# Substitutions in a nanobody against p063

The site on p063 poses a mixed chemical problem: acidic and basic side chains lie close together among aromatic and aliphatic ones, on helices and neighboring loops. A binder has to cover the nonpolar surface while accommodating charges of both signs.

Target sequence: MNRIVASAVRYNGITFSMPAPARHSDILRPLYDLSETTAICCEQGFLTDTGEFLGRIGAKQLVKDMSQPTIRDTHRTELFSEDLW

Starting nanobody (VHH): QVQLVESGGGVVQPGRSLRLSCAASGSTSGIYAMGWYRQAPGKQRELVASIRIESGSTNYADSVKGRFTISRDNSKNTMYLQMNSLKPEDTAVYYCYALVDGSTSSGRDDMINYWGQGTQVTVSS

Computed backbone of the complex, before any changes:
């Protein structure tokens, strides 16, 4: 089944992720210390259980399409990790 | 939500100075870092200068070091970029950014990067 399982960011083809219940701040704080440009200019998103990276818009659509349970609906078109866990 | 408004861009001759301002408004208590990127025609967006809010620690691109100074008013959410000894290669659209740590807001929001609309700086004789 295709569903969201991790918070992730992607920069220059490299995905940095942490599984639920991690939030993007858990990834981005240490990433900023290592490389500011990576943290600032990355695409924020999520990983699926098949290992695919989706941006916040694509991830929102996947959650809708697969009826994945959410605990909040904070934004009309973008998924946030607080929506899931 | 954070809104960023840049000002201070313009057209100047080489060797002159400009000061850019970036005013942040909205849910600004969670701002983790702020800074400036620039993009010249046909080039990728590049770091100019950044400041970590908690520590005040700064970082500069090598191409501007010694000429540009980033600063922040600690009582306001306004950041400045003083640009001295401007060169034609400094010509670009300058974008203010903020990295906002949502964990310090009223909820458990994600960390989010925000960008301003950009302000044009043109250095030409």
């Amino acid at each position: 089944m295709n569903r969201i399982v991790a918070s992730a960011v992607r920069y220059n083809g490299i995905t940095f992720s942490m599984p639920a219940p991690a939030r993007h701040s858990d990834i981005l704080r240490p990433l900023y210390d290592l490389s500011e440009t990576t943290a600032i200019c990355c695409e924020q998103g999520f990983l699926t259980d098949t290992g695919e990276f989706l941006g916040r818009i694509g991830a929102k659509q996947l959650v809708k399409d697969m009826s994945q349970p959410t605990i909040r609906d904070t934004h009309r078109t973008e998924l946030f990790s607080e929506d899931l866990w | 939500q954070v809104q960023l408004v840049e000002s201070g861009g313009g057209v100047v001759q080489p060797g002159r100075s400009l000061r850019l301002s970036c005013a942040a408004s909205g849910s600004t208590s969670g701002i983790y870092a702020m800074g400036w990127y620039r993009q010249a025609p046909g080039k990728q967006r590049e770091l100019v200068a950044s400041i970590r809010i908690e520590s005040g620690s700064t970082n500069y691109a090598d191409s501007v070091k010694g000429r540009f100074t980033i600063s922040r008013d600690n009582s306001k959410n306004t950041m400045y970029l003083q640009m001295n000894s401007l060169k034609p290669e400094d010509t670009a659209v300058y974008y203010c950014y903020a990295l906002v740590d949502g964990s310090t807001s009223s909820g458990r929001d994600d960390m989010i990067n925000y960008w301003g609309q950009g302000t044009q700086v043109t250095v030409s004789s």

All structures and binding effects here come from computation, so they are plausible estimates and not measurements. Numbering is sequential along each chain rather than by an antibody scheme. Substitutions are always in the binder, and target residues are labeled as such. Each mutant is compared with the template, the best design so far, and is dropped unless it improves on it.

## R52K and M111L

R52 in CDR2 rests on target Y32 and forms a salt bridge with target D33. M111 in CDR3 lies against target S25, L28 and R29. The mutant is predicted to bind more weakly. K52 keeps the salt bridge, but L111 no longer reaches target R29. That lost packing may matter, although neither substitution is isolated.

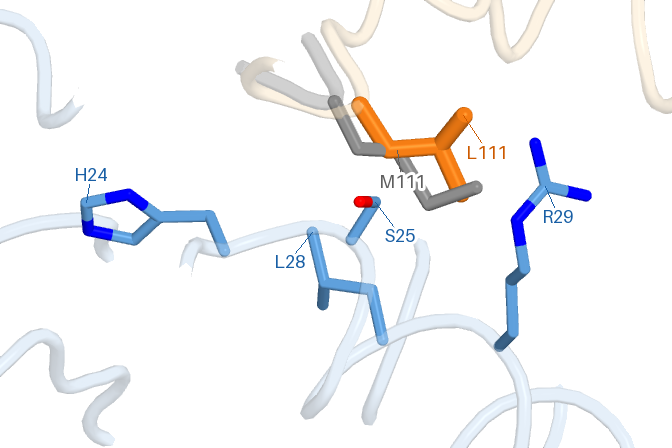
M111L beside target H24, S25, L28 and R29, with the old side chain gray, the new one orange and target residues blue. Each close-up shows one of several predicted models, with close polar atoms joined by dashes; some don't hold up in repeat predictions, and the text doesn't count them.

## G102L

G102 in CDR3 has no stable contact with the target. With leucine here, predicted binding is essentially unchanged. L102 only grazes target F80, probably burying too little surface to count.

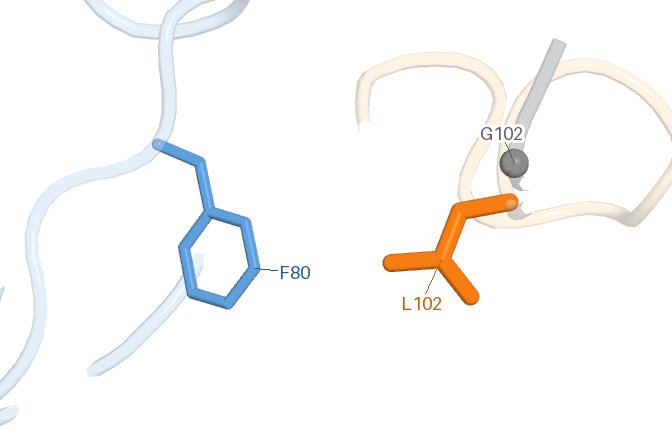
G102L with target F80.

## N59Y and R108Y

N59 in CDR2 hydrogen-bonds to target E36, and R108 in CDR3 lies against the like-charged target R23. The pair is computed to be unfavorable. Y108 settles on target T74 and E82, while Y59 just brushes target T37. Both N59 and its neighbor S50 lose their hydrogen bonds to target E36, which may outweigh any relief of repulsion.

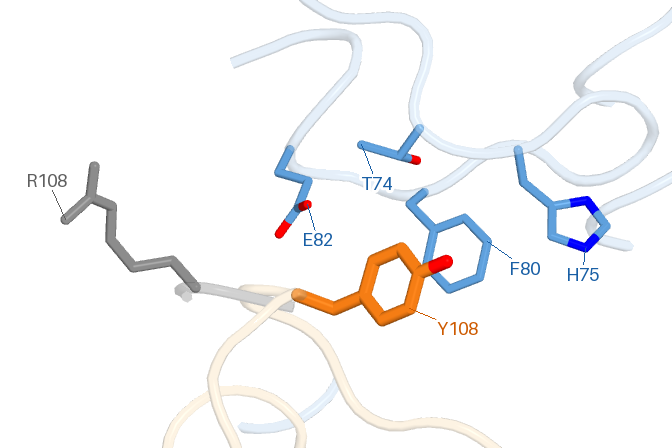
R108Y near target T74, H75, F80 and E82, with the old binder overlaid on the new pose.

## Y32K

Binder Y32 in CDR1 packs against target R29 and Y32. The lysine mutant underperforms in silico. K32 finds no lasting partner, and binder A33 loses contact with target Y32. A positive charge near target R29 is a plausible cause.

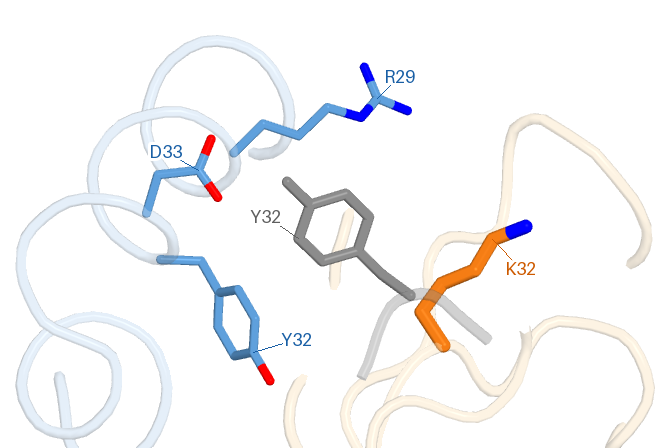
Y32K near target R29, Y32 and D33.

## Y32I and R52V

Binder Y32 and R52 both touch target Y32, and R52 pairs with target D33. This mutant comes out behind in the prediction. The pose shifts: I32 still meets target Y32, but V52 moves against target E36, and framework Y37 leaves target T37. Valine cannot form the salt bridge, which may contribute.

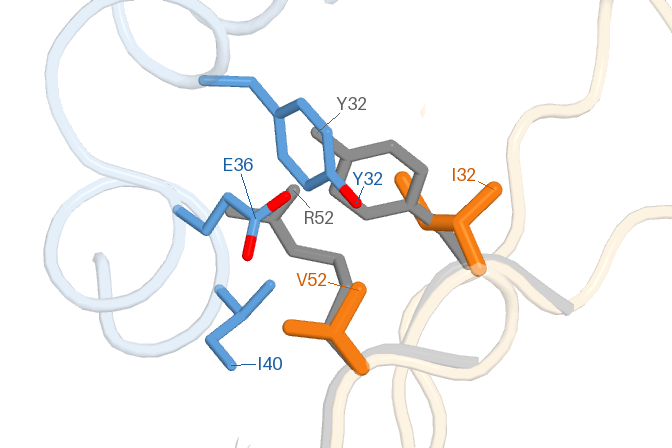
R52V and Y32I near target Y32, E36 and I40, with the old binder overlaid on the new pose.

## A33F

A33 in CDR1 sits against target Y32. Predicted binding is weaker with phenylalanine. F33 touches target Y32 and E36, but the binder shifts and its Y37 loses target T37 and C41. The ring appears too large for the original arrangement.

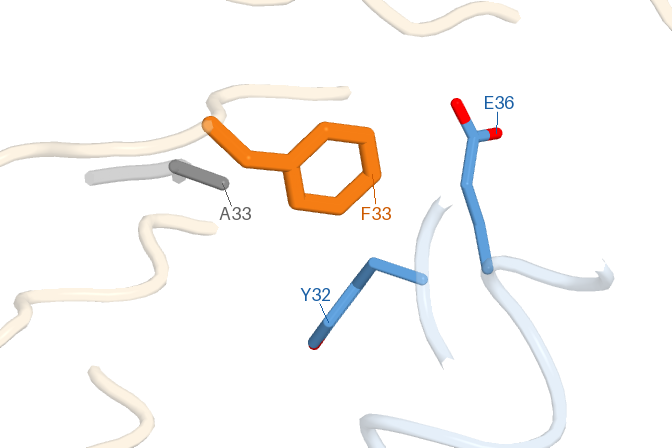
A33F beside target Y32 and E36.

## D109S and D110S

In CDR3, D109 lies near the like-charged target E82, while D110 forms a salt bridge with target R56 and hydrogen bonds to target H24 and S81. The double substitution is computed to be unfavorable. S109 keeps a backbone hydrogen bond to target E82, but S110 retains only packing on target F80. Loss of the D110 network is the likelier cause.

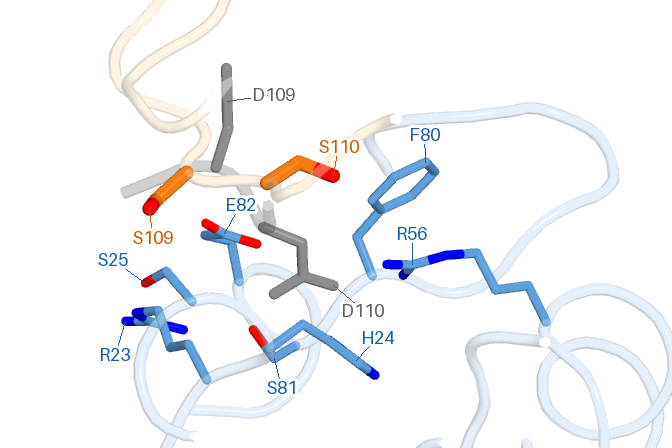
D109S and D110S among target R23, H24, R56, F80, S81 and E82.

## Y32V

Valine replaces the binder tyrosine that packs on target R29 and Y32. The mutant comes out level in the prediction, although V32 makes no steady contact. The ring thus seems dispensable in this template, which suggests that lysine's cost came from its charge or length.

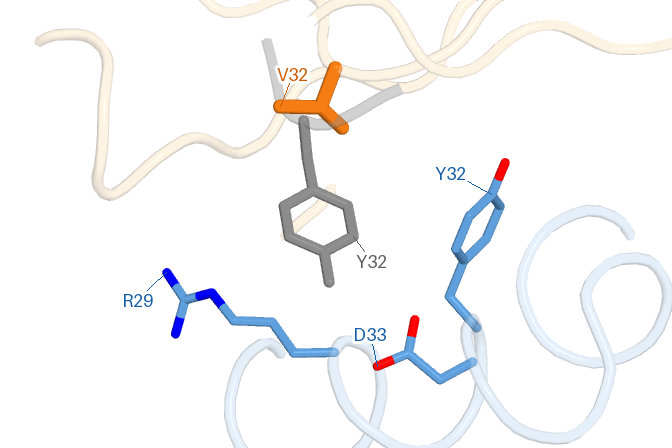
Y32V near target R29, Y32 and D33.

## Y32P and Y97W

Binder Y32 contacts target R29 and Y32, and Y97 at the base of CDR3 rests on target I40. The mutant is predicted to bind far more weakly. No reliable pose emerges, so contacts cannot explain the result. Proline could distort CDR1, or tryptophan could crowd the interface.

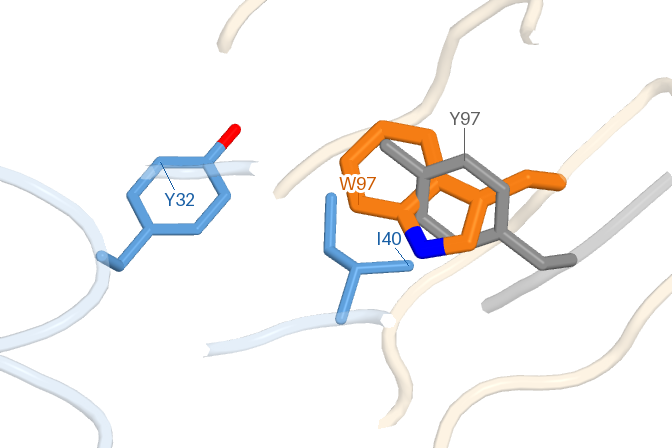
Y97W near target Y32 and I40.

## R52T and I112H

R52 pairs with target D33, and I112 in CDR3 packs on target F80. The mutant underperforms in silico. H112 stays on target F80 and adds a hydrogen bond to target E82. However, T52 has no salt bridge and M111 loses its backbone hydrogen bond to target Q44, and these losses may outweigh the gain.

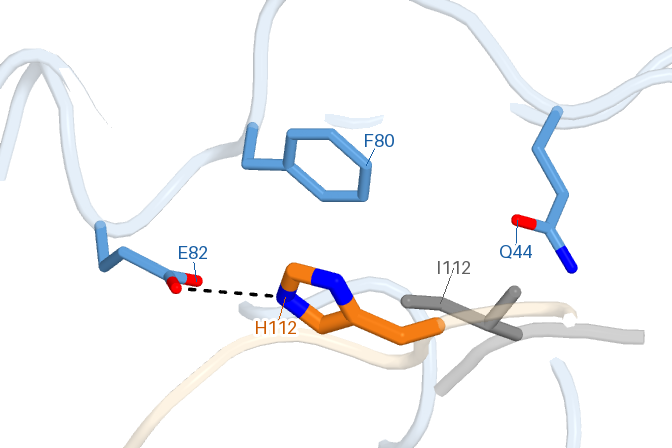
I112H near target Q44, F80 and E82.

## D109H

D109 makes a backbone hydrogen bond to target E82, with the two carboxylates close together. The histidine mutant is predicted to bind more tightly and becomes the template. H109 touches target R23 and E82 only lightly. Relief of repulsion in this pose is a possible reason, although D110 now lies near target E82 instead.

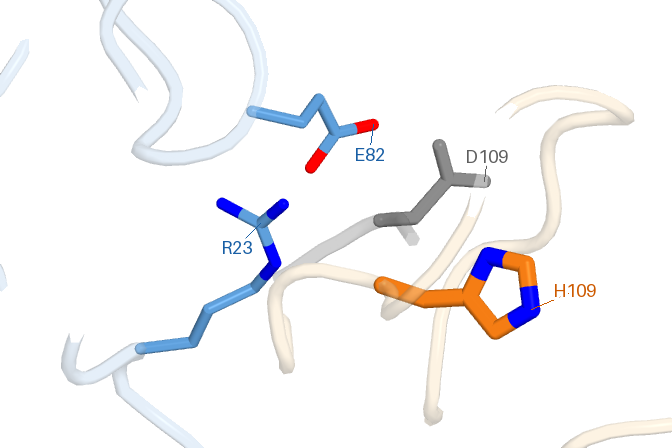
D109H beside target R23 and E82.

## L99Y

L99 in CDR3 packs on target I40. With tyrosine, predicted binding is much weaker. Y99 reaches target Y32, A39 and I40 and hydrogen-bonds to the target A39 backbone, while binder Y37 loses target C41 and M111 loses a backbone hydrogen bond to target R56. These changes do not readily explain so large a drop.

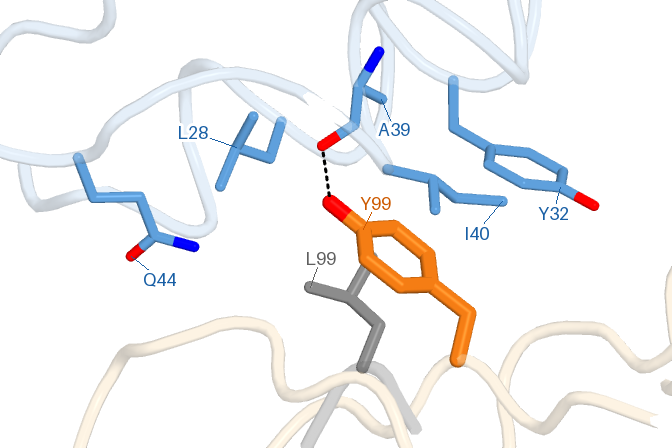
L99Y among target L28, Y32, A39, I40 and Q44.

## L99Y and H109D

The template has L99 on target I40 and H109 loosely against target R23 and E82. Changing both comes out ahead in the prediction, and this mutant becomes the template. Y99 makes the same contacts as in the previous mutant. The restored D109 now hydrogen-bonds to target H24 and S81, and through its backbone to target R56 and E82.

The two L99Y mutants differ only at position 109, so the predicted benefit of tyrosine depends on that residue. Y99 probably favors a loop arrangement in which aspartate finds enough partners to offset the nearby target E82.

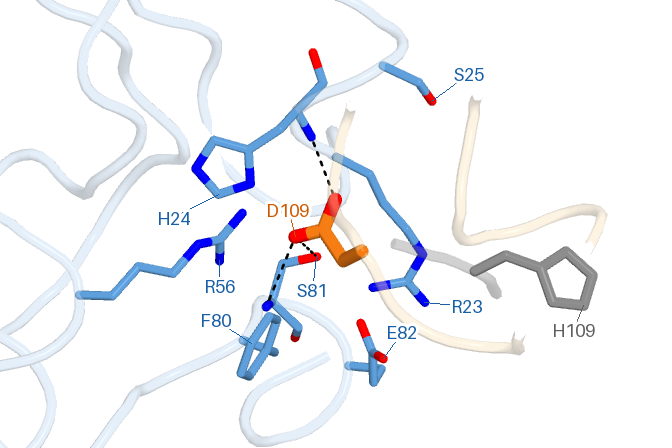
H109D among target R23, H24, S25, R56, S81 and E82, with the old binder overlaid on the new pose.

## G102L in the Y99 template

G102 still has no stable target contact. This time leucine is computed to be favorable, and it is carried forward. L102 does not engage the target either, though binder Y37 gains a hydrogen bond to the target T37 backbone. The effect may be indirect, through the shape or flexibility of CDR3.

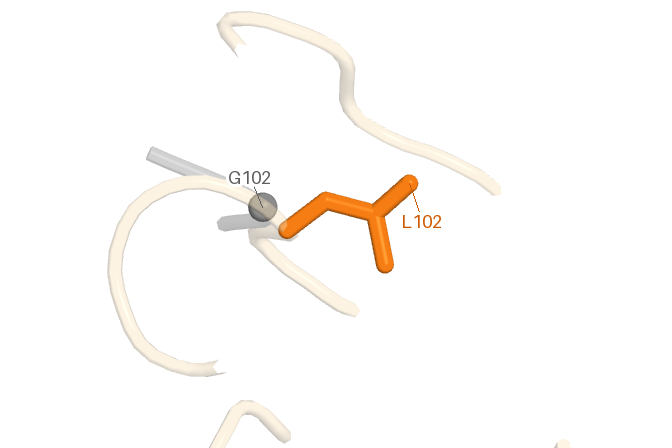
G102L, with no target residue close enough to be drawn.

## Y97H and V100Y

Y97 now packs on and hydrogen-bonds to target Y32, while V100 in CDR3 has no consistent contact. The mutant outperforms the template in silico and replaces it. H97 rests on target I40, Y100 makes no steady contact, and binder Y37 loses its hydrogen bonds to target T37. The contacts do not account for the gain, and neither substitution can be credited alone.

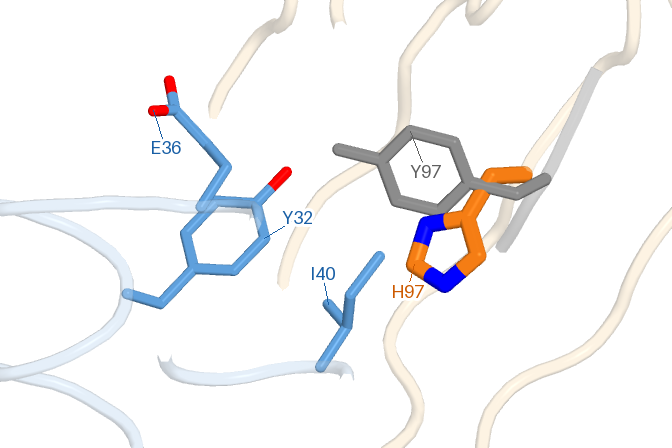
Y97H near target Y32, E36 and I40.

## Y99R

Y99 covers target Y32, A39 and I40. The arginine mutant is predicted to bind far more weakly. R99 keeps the hydrogen bond to the target A39 backbone but no longer packs on that residue, and R52 loses a salt bridge to target E36. This largely nonpolar patch probably suits a neutral side chain better than a charged one.

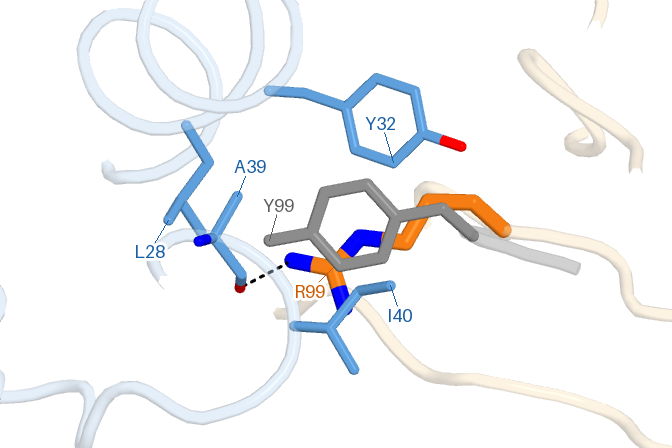
Y99R among target L28, Y32, A39 and I40.

## S50P and D101E

S50 in CDR2 hydrogen-bonds to target E36, and D101 in CDR3 forms a salt bridge with target R29. The mutant comes out far behind in the prediction. E101 preserves the bridge and adds a hydrogen bond to target S25, whereas P50 cannot donate one to target E36. Proline is the more likely culprit, but R108 also loses target T74 and H75, so a disturbed CDR3 remains possible.

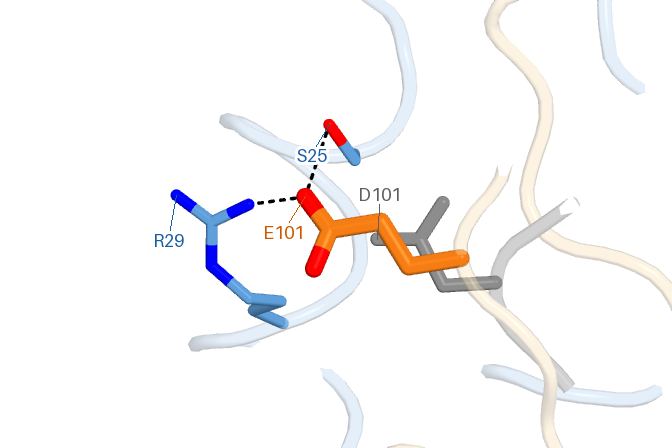
D101E beside target S25 and R29.

## R52N and D109S

R52 now bridges target D33 and E36, and D109 hydrogen-bonds to target H24, S25 and S81. The pair is computed to be strongly unfavorable. N52 is left with a hydrogen bond to target D33, and S109 keeps its backbone bonds but loses those three partners. Either depleted network could explain the drop.

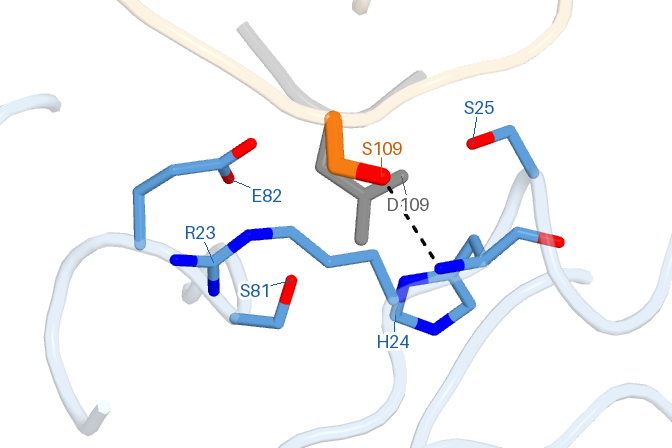
D109S near target R23, H24, S25, S81 and E82.

## Y32D and R108I

Binder Y32 packs on target R29 and Y32 and hydrogen-bonds to target D33. R108 lies on target H75 and F80 and bonds to the target T74 backbone. Predicted binding is much weaker for this mutant. D32 has no stable contact, and I108 merely skims target E82. Repulsion from target D33 and the loss of arginine's reach may both contribute.

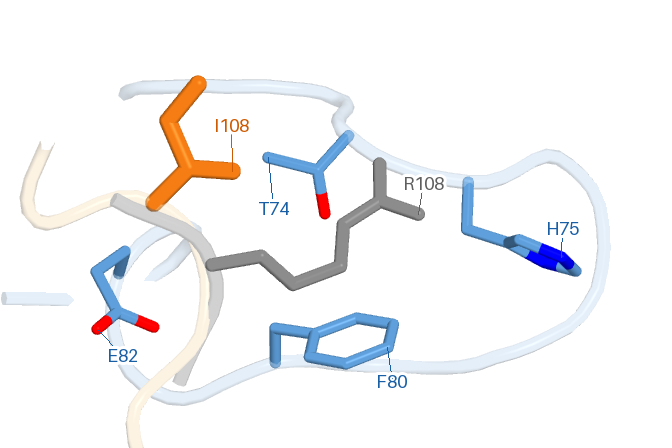
R108I near target T74, H75, F80 and E82.

## The final design

The best design carries Y97H, L99Y, V100Y and G102L, all in CDR3. It is predicted to bind far more tightly than the starting nanobody, with a confidently modeled interface.

Final sequence: QVQLVESGGGVVQPGRSLRLSCAASGSTSGIYAMGWYRQAPGKQRELVASIRIESGSTNYADSVKGRFTISRDNSKNTMYLQMNSLKPEDTAVYYCHAYYDLSTSSGRDDMINYWGQGTQVTVSS

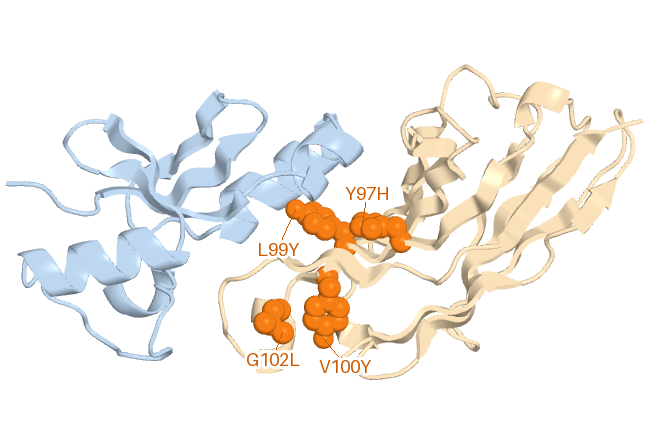
The final complex, with the target pale blue, the binder pale orange and side chains that differ from the start as orange spheres.

## What the predictions favor

On the patch formed by target Y32, A39 and I40, the predictions favor tyrosine at binder position 99, provided position 109 is aspartate. Binder Y37, H97, N113 and W115 also surround target I40, and M111 covers target S25 and L28.

The charged parts of the site are best met with complementary side chains. Binder R52 pairs with target D33 and E36, while S50 and N59 donate hydrogen bonds to the latter. D101 pairs with target R29, D110 with target R56, and D109 bonds to target H24 and S81. The long R108 reaches the target loop around T74. Support for these positions comes mostly from double mutants, so their individual contributions are uncertain.

The predictions disfavor bulk at position 33, lysine at 32 and arginine at 99, as well as every tested combination that replaces R52 or introduces proline. Added contacts alone are a poor guide: L99Y makes the same ones with opposite predicted outcomes, and G102L helps in one template without a steady contact of its own. Each CDR3 substitution is best judged together with the rest of its loop.